# Reading a nanobody interface: an ATP cone domain self-test

One glutamate stands out on this target. It sits in a charged loop between a helix and a strand, and the starting nanobody reaches it with three side chains at once. The target is an ATP cone domain-containing protein from Eubacteriales. Everything below, structures and outcomes alike, is a computed prediction; nothing here was measured in an assay.

Target sequence: KRFTNYEKVETVPLVVIKKDNNREPYDRNKIQDGILRSCHKRPVSVNTMTRIVDEIETRIFNMDEKETPTTIIGEMVMDKLKDVDAVVYVRFA

Starting nanobody: DVQLQASGGGSVQAGGSLRLSCVASQNLSSSTIMGWYRQVPGSQRERVALIARAVTDYAGSVEGRFTISRDNAKNSIYLQMNNLKPEDSAVYYCRAFLDTNYWGQGTQVTVSS

Backbone model:
Amino acid sequence: KRFTNYEKVETVPLVVIKKDNNREPYDRNKIQDGILRSCHKRPVSVNTMTRIVDEIETRIFNMDEKETPTTIIGEMVMDKLKDVDAVVYVRFA
Amino acid sequence: DVQLQASGGGSVQAGGSLRLSCVASQNLSSSTIMGWYRQVPGSQRERVALIARAVTDYAGSVEGRFTISRDNAKNSIYLQMNNLKPEDSAVYYCRAFLDTNYWGQGTQVTVSS
Repeated sequence: KRFTNYEKVETVPLVVIKKDNNREPYDRNKIQDGILRSCHKRPVSVNTMTRIVDEIETRIFNMDEKETPTTIIGEMVMDKLKDVDAVVYVRFA
Repeated sequence: DVQLQASGGGSVQAGGSLRLSCVASQNLSSSTIMGWYRQVPGSQRERVALIARAVTDYAGSVEGRFTISRDNAKNSIYLQMNNLKPEDSAVYYCRAFLDTNYWGQGTQVTVSS
């Protein structure tokens, strides 16, 4: 029997804080697009990219914060990419 | 289960400095996101600073005056607080973002004018 109580938090829209202090809604596709650009001509499968985005999204929501800086999200992405491909990691930075 | 122990608070005159320390009971990955928060009685906790592997982020009210840092060998993060103002008086808490959120006990900072 699984016990969880995360649904109330996950229904609130997450906001990201850009480096210029502008706020915008969290958009999973922006993370995915950034990874895709970094993986150009590298041997990283679509399934691997999708798994990375899913894991990052889970970490962001588990922070349970209404607003999260994009620089922190960027660090989450870089940490995952470092384990996948060193060139992708450098390109994303 | 991770325990966080915050220390370094105290009383100081406006313009002074303090350094807070937070020690984790276990070795945490250098990629673990950690941070400092503060709370004045009757208010919600506010985020002061975050640190990831090499990136930091600060609340606007403390940017330029506070510096968060990490020493992985000591399983610790720090908050160097310079040019303190009475508005910085609060209980300061450290936090680690792992499988669940872990909080330290608070350490009181009091800045007198």

Numbering simply counts along each chain and follows no antibody scheme.

The glutamate is target Glu65. In the starting model, binder Arg47 and Arg95 form salt bridges with it, and Tyr37 hydrogen-bonds to it. Beside it, CDR3 residues Phe97 and Asn101 meet the helix end at target Asn62 and Met63. CDR1 and CDR2 lie along a second helix, where Ile33 and Leu50 cover greasy residues such as Ile72, and Arg53 and Ala54 engage acidic ones. Each candidate below changes the baseline, meaning the best design so far. Try to guess each outcome before reading on.

## Asn101 to Pro

Binder Asn101 sits in CDR3, facing the end of a target helix. How does the candidate with proline here compare with the starting design?

Result: A predicted loss, so the baseline stands. The asparagine side chain hydrogen-bonds to the backbone of target Asn62. Proline's side chain has no polar group to replace that bond, which may explain the drop. The model gives no dependable placement for the variant, so its own contacts cannot be read.

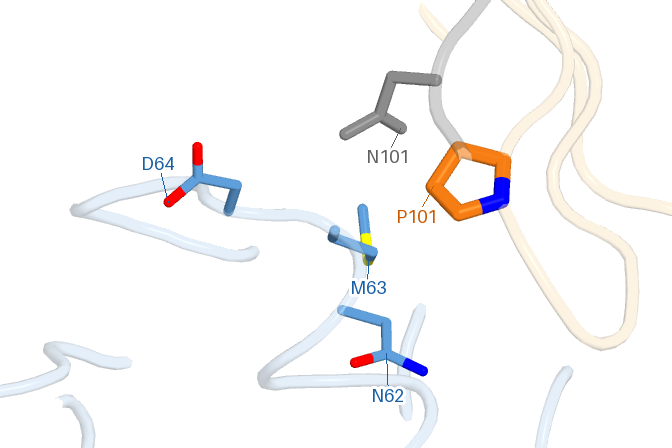
Close-up of Asn101 to Pro, with the old side chain gray, the new one orange and the target's Asn62, Met63 and Asp64 blue. Here and below, any dashes link polar atoms that lie close in one sampled model; only those that persist from model to model count as bonds in the text.

## Ala54 to Gly

Ala54 lies in CDR2, next to the target's second helix. What does removing its methyl group do?

Result: The candidate scores below the baseline, which is kept. In the baseline, the backbone of Ala54 hydrogen-bonds to target Glu75. Glycine could in principle make the same bond, but it is more flexible, and a looser loop may hold that position less well. The variant's pose is too uncertain to check this.

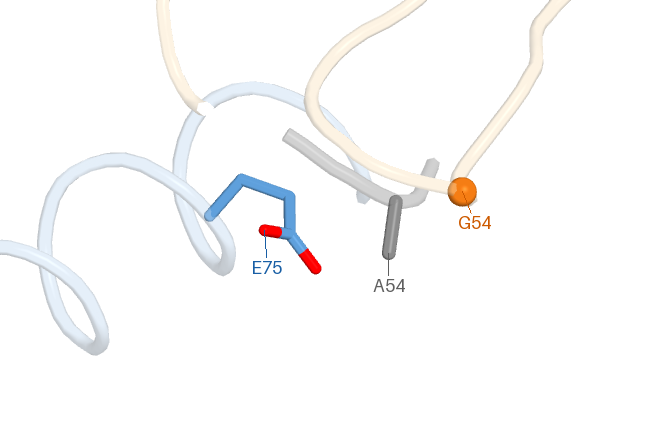
Close-up of Ala54 to Gly, with the target's Glu75 in blue.

## Asp57 to Asn

Asp57 is at the far end of CDR2, near a target strand. What follows from swapping its acid for an amide of nearly the same size?

Result: The predicted effect is positive, and Asn57 is carried forward into the baseline. Both side chains rest against target Pro69, so the direct contact hardly changes. The neutral amide may simply suit the proline better than a charged acid does. Elsewhere, binder Arg53 gains a hydrogen bond to target Tyr89.

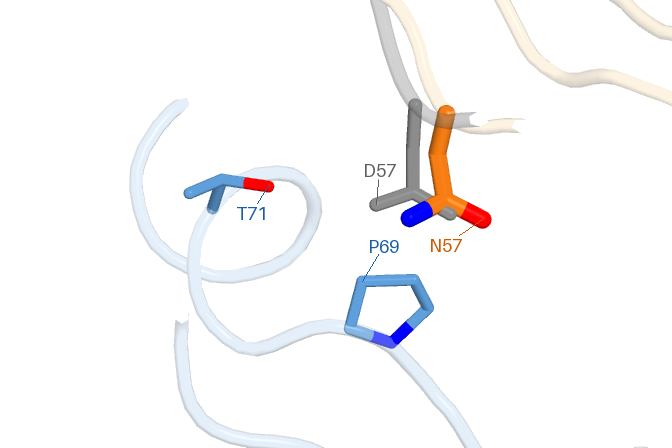
Close-up of Asp57 to Asn, with the target's Pro69 and Thr71 in blue.

## Ala52 to Asn

Ala52, also in CDR2, faces the second helix. How does a larger, polar asparagine fare there?

Result: This candidate falls far below the baseline in silico, and alanine stays. The small alanine sits against target Glu75. Asparagine brings both bulk and polarity, and either could disturb a close fit. No reliable pose is available to show which matters.

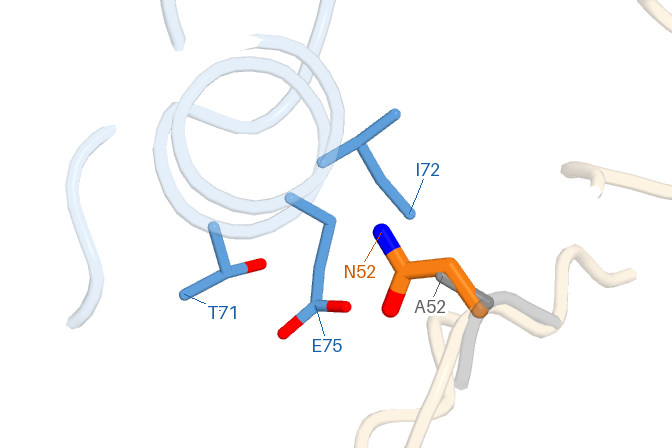
Close-up of Ala52 to Asn, laid onto the earlier design's pose, with the target's Thr71, Ile72 and Glu75 in blue.

## Asn101 to His

Back in CDR3, what happens when Asn101 becomes histidine, a larger side chain that can still hydrogen-bond?

Result: There is no real predicted difference, and the baseline keeps Asn101. Histidine preserves the hydrogen bond to the backbone of target Asn62 and adds contact with Met63. Meanwhile, Arg53 loses its hydrogen bond to Tyr89 but touches Glu75. These gains and losses may roughly cancel.

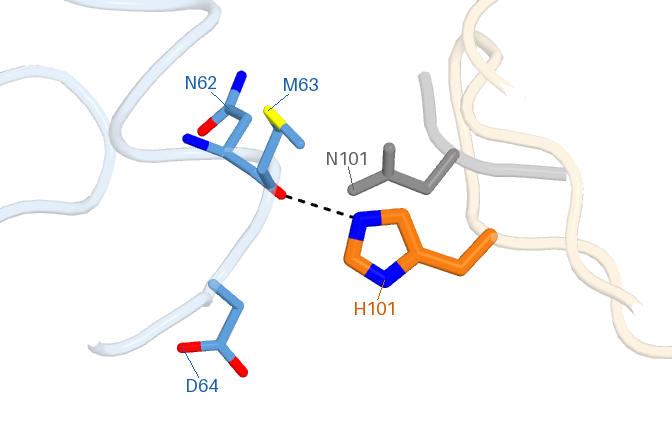
Close-up of Asn101 to His, with the target's Asn62, Met63 and Asp64 in blue.

## Arg53 to Lys with Phe97 to Met

Two changes arrive together: Arg53 to Lys in CDR2 and Phe97 to Met in CDR3. One keeps a positive charge, the other keeps a greasy side chain. Where does the pair land?

Result: The double change underperforms in silico, and neither part is adopted. Arg53 had a salt bridge with target Glu75 and a hydrogen bond to Tyr89. Lys53 shows only a backbone hydrogen bond to Glu75, and its charge lies near that of target Lys82. Met97 still covers Met63, as Phe97 did. The weaker contacts at position 53 may contribute, but the pair cannot assign blame to either change.

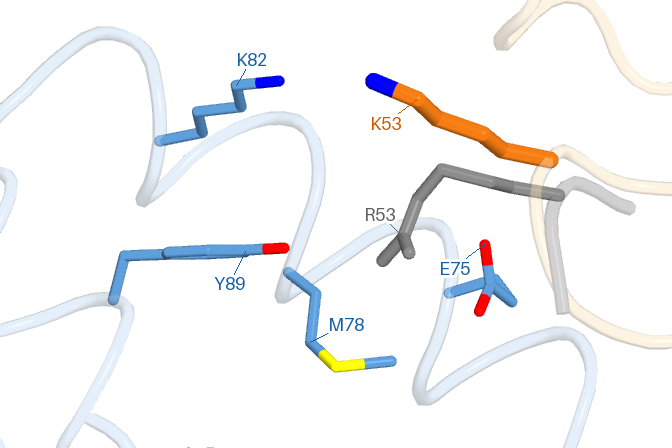
Close-up of the Arg53 to Lys change, with the target's Glu75, Met78, Lys82 and Tyr89 in blue.

## Ile33 to Thr

Ile33 in CDR1 points at the second helix. What is the effect of threonine, which is smaller and carries a hydroxyl?

Result: A large predicted loss; isoleucine remains in the baseline. Ile33 nestles against target Ile72 and Met76, both greasy. Threonine offers less hydrophobic surface and puts a polar group there, a likely mismatch. The variant's own contacts cannot be trusted enough to describe.

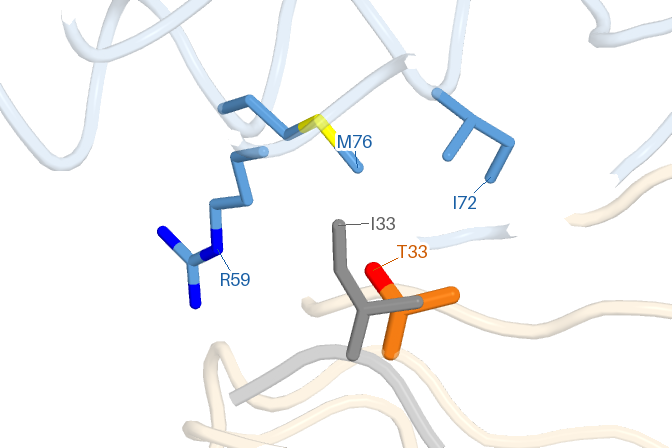
Close-up of Ile33 to Thr, with the target's Arg59, Ile72 and Met76 in blue.

## Ser31 to Trp

Ser31 is the CDR1 neighbor at the other end of the helix surface. What does replacing this small polar residue with a large aromatic one do?

Result: The candidate outperforms the baseline by a wide margin in silico, and Trp31 is carried forward. Serine made a single hydrogen bond to target Asp79. Tryptophan gives that up and spreads over Met78, Asp79, Lys82 and Tyr89. Its broad aromatic surface probably accounts for much of the gain, even though Arg53 loses its hydrogen bond to Tyr89.

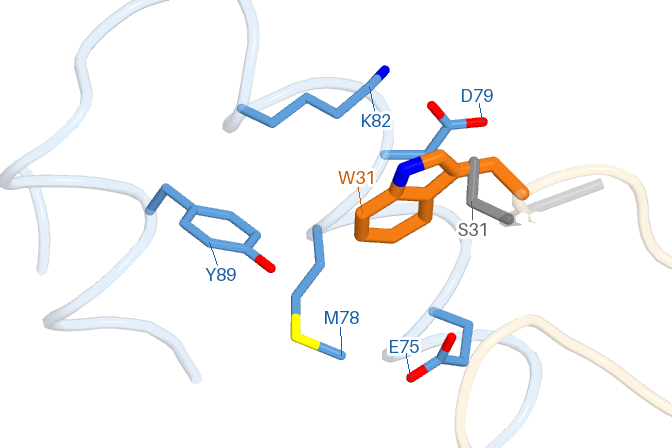
Close-up of Ser31 to Trp, with the target's Glu75, Met78, Asp79, Lys82 and Tyr89 in blue.

## Phe97 to Val

Phe97 in CDR3 is tested alone this time. How does the smaller, nonaromatic valine compare?

Result: Predicted binding is worse, and phenylalanine is retained. Phe97 lies over target Met63. Valine only grazes Met63 and Arg59, plausibly because it is too short to cover the same surface.

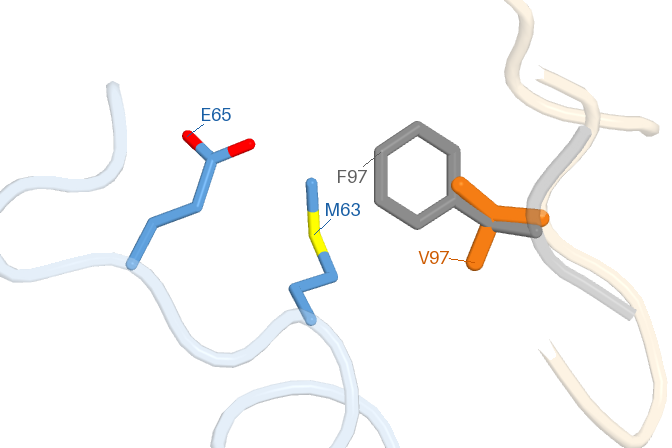
Close-up of Phe97 to Val, with the target's Met63 and Glu65 in blue.

## Ala52 to Leu

Position 52 returns, now with a bulky but greasy leucine. Does the prediction move up, down or not at all?

Result: Down; the candidate scores below the baseline, so Ala52 stays. Leucine touches more of the target than alanine did, reaching Ile72 and Met76 as well as Glu75. However, the backbone hydrogen bonds from Arg53 and Ala54 to Glu75 disappear, and Trp31 loses Tyr89. The added bulk may push neighboring parts of the binder out of place.

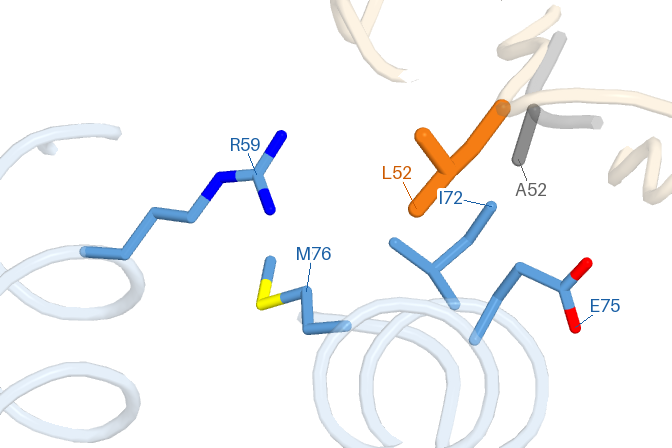
Close-up of Ala52 to Leu, with the target's Arg59, Ile72, Glu75 and Met76 in blue.

## Asn57 to His with Arg95 to Lys

Another pair: Asn57 to His at the end of CDR2, and Arg95 to Lys in CDR3. What is their combined effect?

Result: Together they give a predicted gain, and both enter the baseline. His57 keeps the contact with target Pro69 and adds Ile17. Lys95 repeats what Arg95 did, with a salt bridge to Glu65 and a hydrogen bond to the backbone of Met63. Asn101 also gains a hydrogen bond to Met63's backbone. The wider reach of histidine is a reasonable partial explanation, but the two changes were not separated.

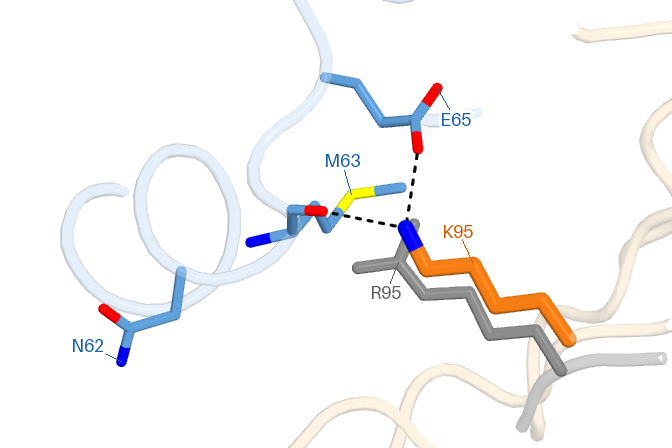
Close-up of the Arg95 to Lys change, with the target's Asn62, Met63 and Glu65 in blue.

## Leu50 to Ile

Leu50 sits in CDR2 between a target strand and the second helix. What does isoleucine, equally greasy but differently branched, do there?

Result: The prediction is essentially level, and Leu50 stays. Leucine touches target Pro69 and Ile72; isoleucine keeps only Ile72. Ile33 and Val55 pick up contacts on the target, while Asn101 loses its bond to Asn62's backbone. Similar hydrophobic character may be why the balance holds.

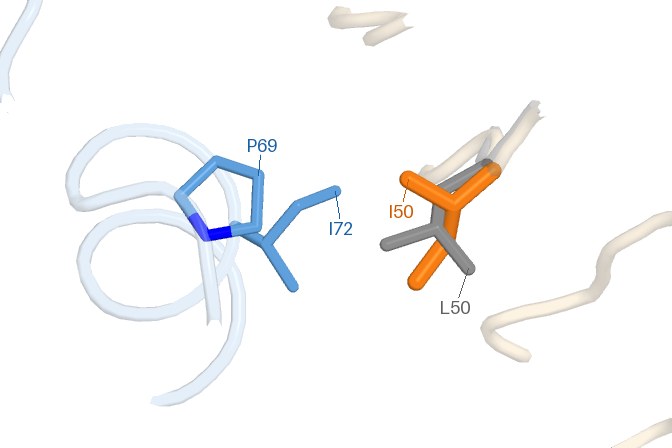
Close-up of Leu50 to Ile, with the target's Pro69 and Ile72 in blue.

## Ile33 to Val

At position 33, what comes of a change to valine, slightly smaller but still greasy?

Result: Neither above nor below the baseline to any meaningful degree, so Ile33 remains. Valine holds on to target Ile72 and lets go of Met76. Set beside the threonine candidate, this suggests that hydrophobic character matters more here than the last bit of size.

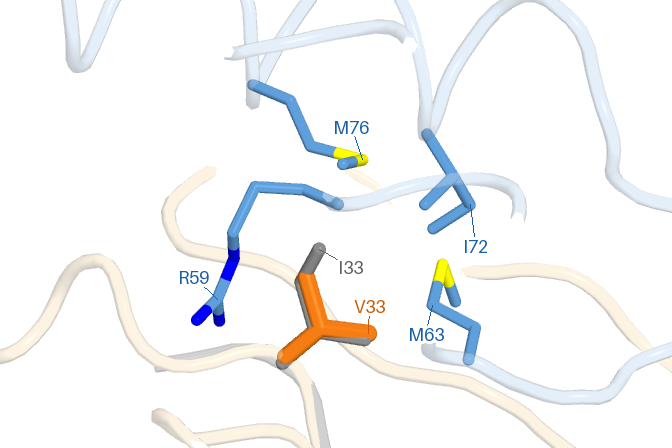
Close-up of Ile33 to Val, with the target's Arg59, Met63, Ile72 and Met76 in blue.

## Ala52 to Tyr with Lys95 to Tyr

Two tyrosines go in at once, one for Ala52 in CDR2 and one for Lys95 in CDR3. How does the candidate rank?

Result: The predicted effect is negative, and both changes are dropped. Tyr52 gains plenty, touching target Ile72, Glu75, Met76 and Asp79 and hydrogen-bonding to Asp79. Tyr95 contacts Met63 but loses the salt bridge to Glu65, as an uncharged side chain must. Trp31 also gives up Met78, Lys82 and Tyr89. Either change could be responsible.

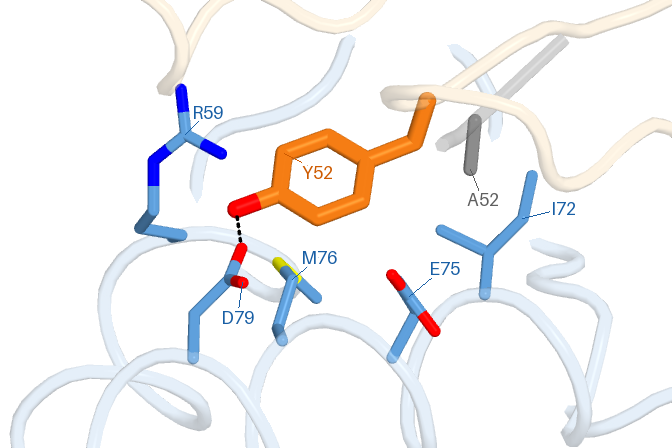
Close-up of the Ala52 to Tyr change, with the target's Arg59, Ile72, Glu75, Met76 and Asp79 in blue.

## Arg53 to Phe

Arg53 in CDR2 now becomes phenylalanine, trading charge for an aromatic ring. What is predicted?

Result: A large loss, leaving arginine in place. Arg53 pairs with target Glu75 through a salt bridge and a backbone hydrogen bond. Phe53 touches Glu75 but has neither, and Ala54's backbone bond to Glu75 goes too. An uncharged ring is a poor substitute beside an acid, which probably contributes.

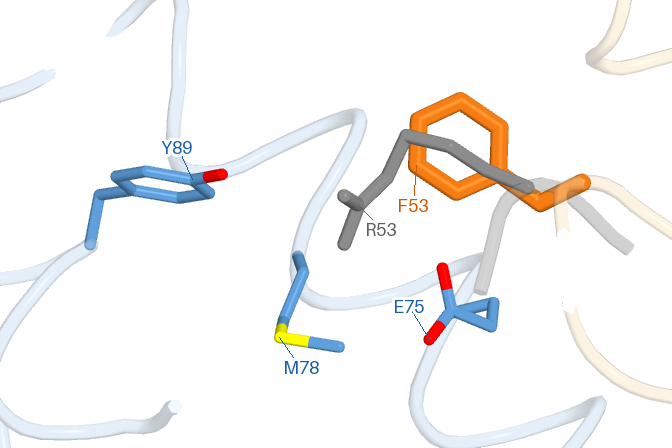
Close-up of Arg53 to Phe, with the target's Glu75, Met78 and Tyr89 in blue.

## Arg53 to Glu

What if Arg53 becomes glutamate, reversing its charge?

Result: The candidate underperforms in silico, and Arg53 is kept. The backbone hydrogen bond to target Glu75 survives, but the salt bridge cannot, since two acids now face each other. Trp31 also loses Met78 and Tyr89. Charge alone does not explain why this loss is smaller than phenylalanine's; the surviving backbone bond may help.

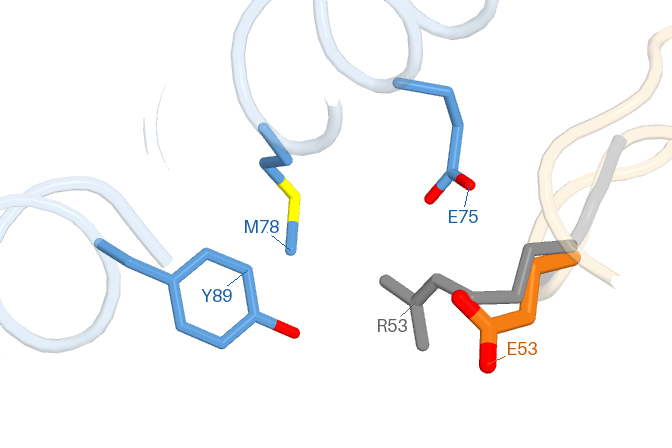
Close-up of Arg53 to Glu, with the target's Glu75, Met78 and Tyr89 in blue.

## Asn101 to Ser

At position 101, how does serine, a shorter polar residue, compare with asparagine?

Result: About even with the baseline, which keeps Asn101. Asparagine hydrogen-bonds to the backbone of target Asn62 and Met63 and rests on Met63, whereas serine makes only faint contact with either. The contacts suggest a loss that the prediction does not show, and nothing in the model resolves this.

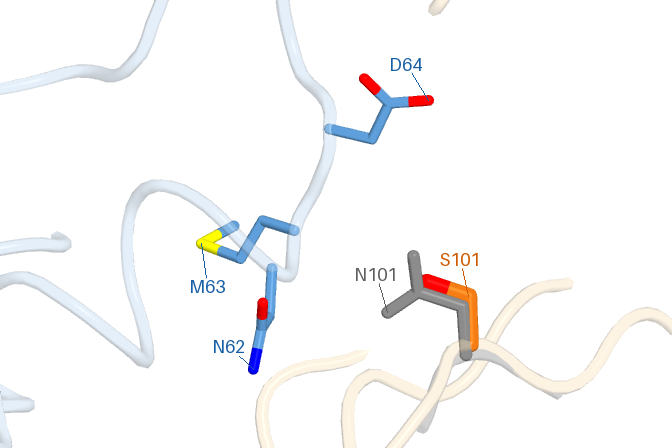
Close-up of Asn101 to Ser, with the target's Asn62, Met63 and Asp64 in blue.

## Trp31 to Ser

Finally for CDR1, Trp31 goes back to serine in the current baseline. What happens to the prediction?

Result: It drops, and Trp31 stays. Serine recovers a hydrogen bond to target Asp79, but contact with Met78, Lys82 and Tyr89 is gone. Backbone bonds from Arg53 and Ala54 to Glu75 vanish as well. Lost aromatic surface is the likely cause, consistent with the earlier serine-to-tryptophan comparison.

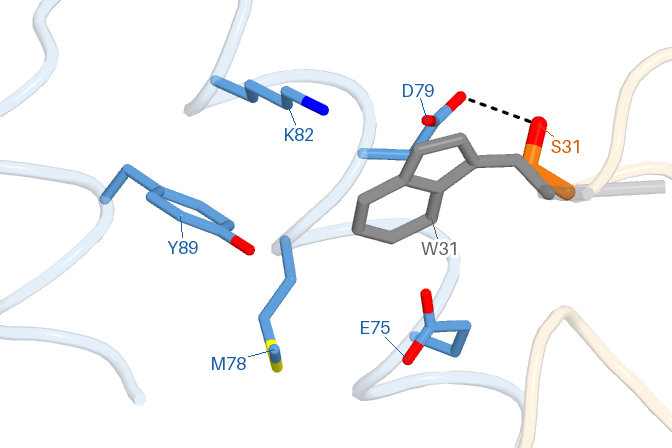
Close-up of Trp31 to Ser, with the target's Glu75, Met78, Asp79, Lys82 and Tyr89 in blue.

## The best design

The overall best is the baseline carrying Trp31, His57 and Lys95, predicted to be far better than the starting design.

Final nanobody: DVQLQASGGGSVQAGGSLRLSCVASQNLSSWTIMGWYRQVPGSQRERVALIARAVTHYAGSVEGRFTISRDNAKNSIYLQMNNLKPEDSAVYYCKAFLDTNYWGQGTQVTVSS

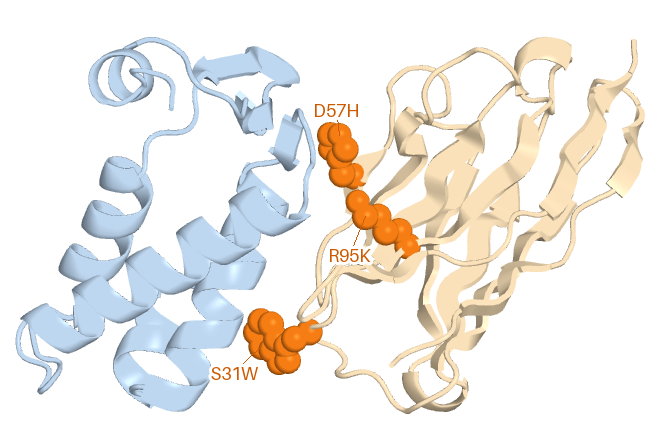
The whole final complex, with the target pale blue, the binder pale orange and the side chains that differ from the start shown as orange spheres.

## What this target wants from a binder

The predictions favor a broad aromatic side chain at position 31, where tryptophan covers target Met78, Asp79, Lys82 and Tyr89; serine falls short in both directions of the comparison. Position 33 needs a greasy residue against Ile72: isoleucine and valine are level, while threonine is much worse. Position 50 accepts leucine or isoleucine.

Position 52 favors small alanine. Asparagine and leucine both lose, and tyrosine loses in a pair, so extra contacts there are no guarantee of a better prediction. Arginine is the best residue tried at 53, facing Glu75. Phenylalanine and glutamate are worse, and lysine remains unsettled because it was tested only alongside another change. Alanine is preferred to glycine at 54.

At 57, near Pro69, neutral asparagine beats aspartate. Histidine adds Ile17, but its benefit was seen only together with Lys95. At 95, arginine and lysine both reach Glu65; tyrosine cannot form that salt bridge, though its loss came in a pair. Phenylalanine at 97 covers Met63 better than valine. Position 101 tolerates asparagine, histidine or serine, but proline is best avoided. Tyr37 and Arg47 also hold Glu65 in the model and were never varied, so their importance is inferred from contacts alone.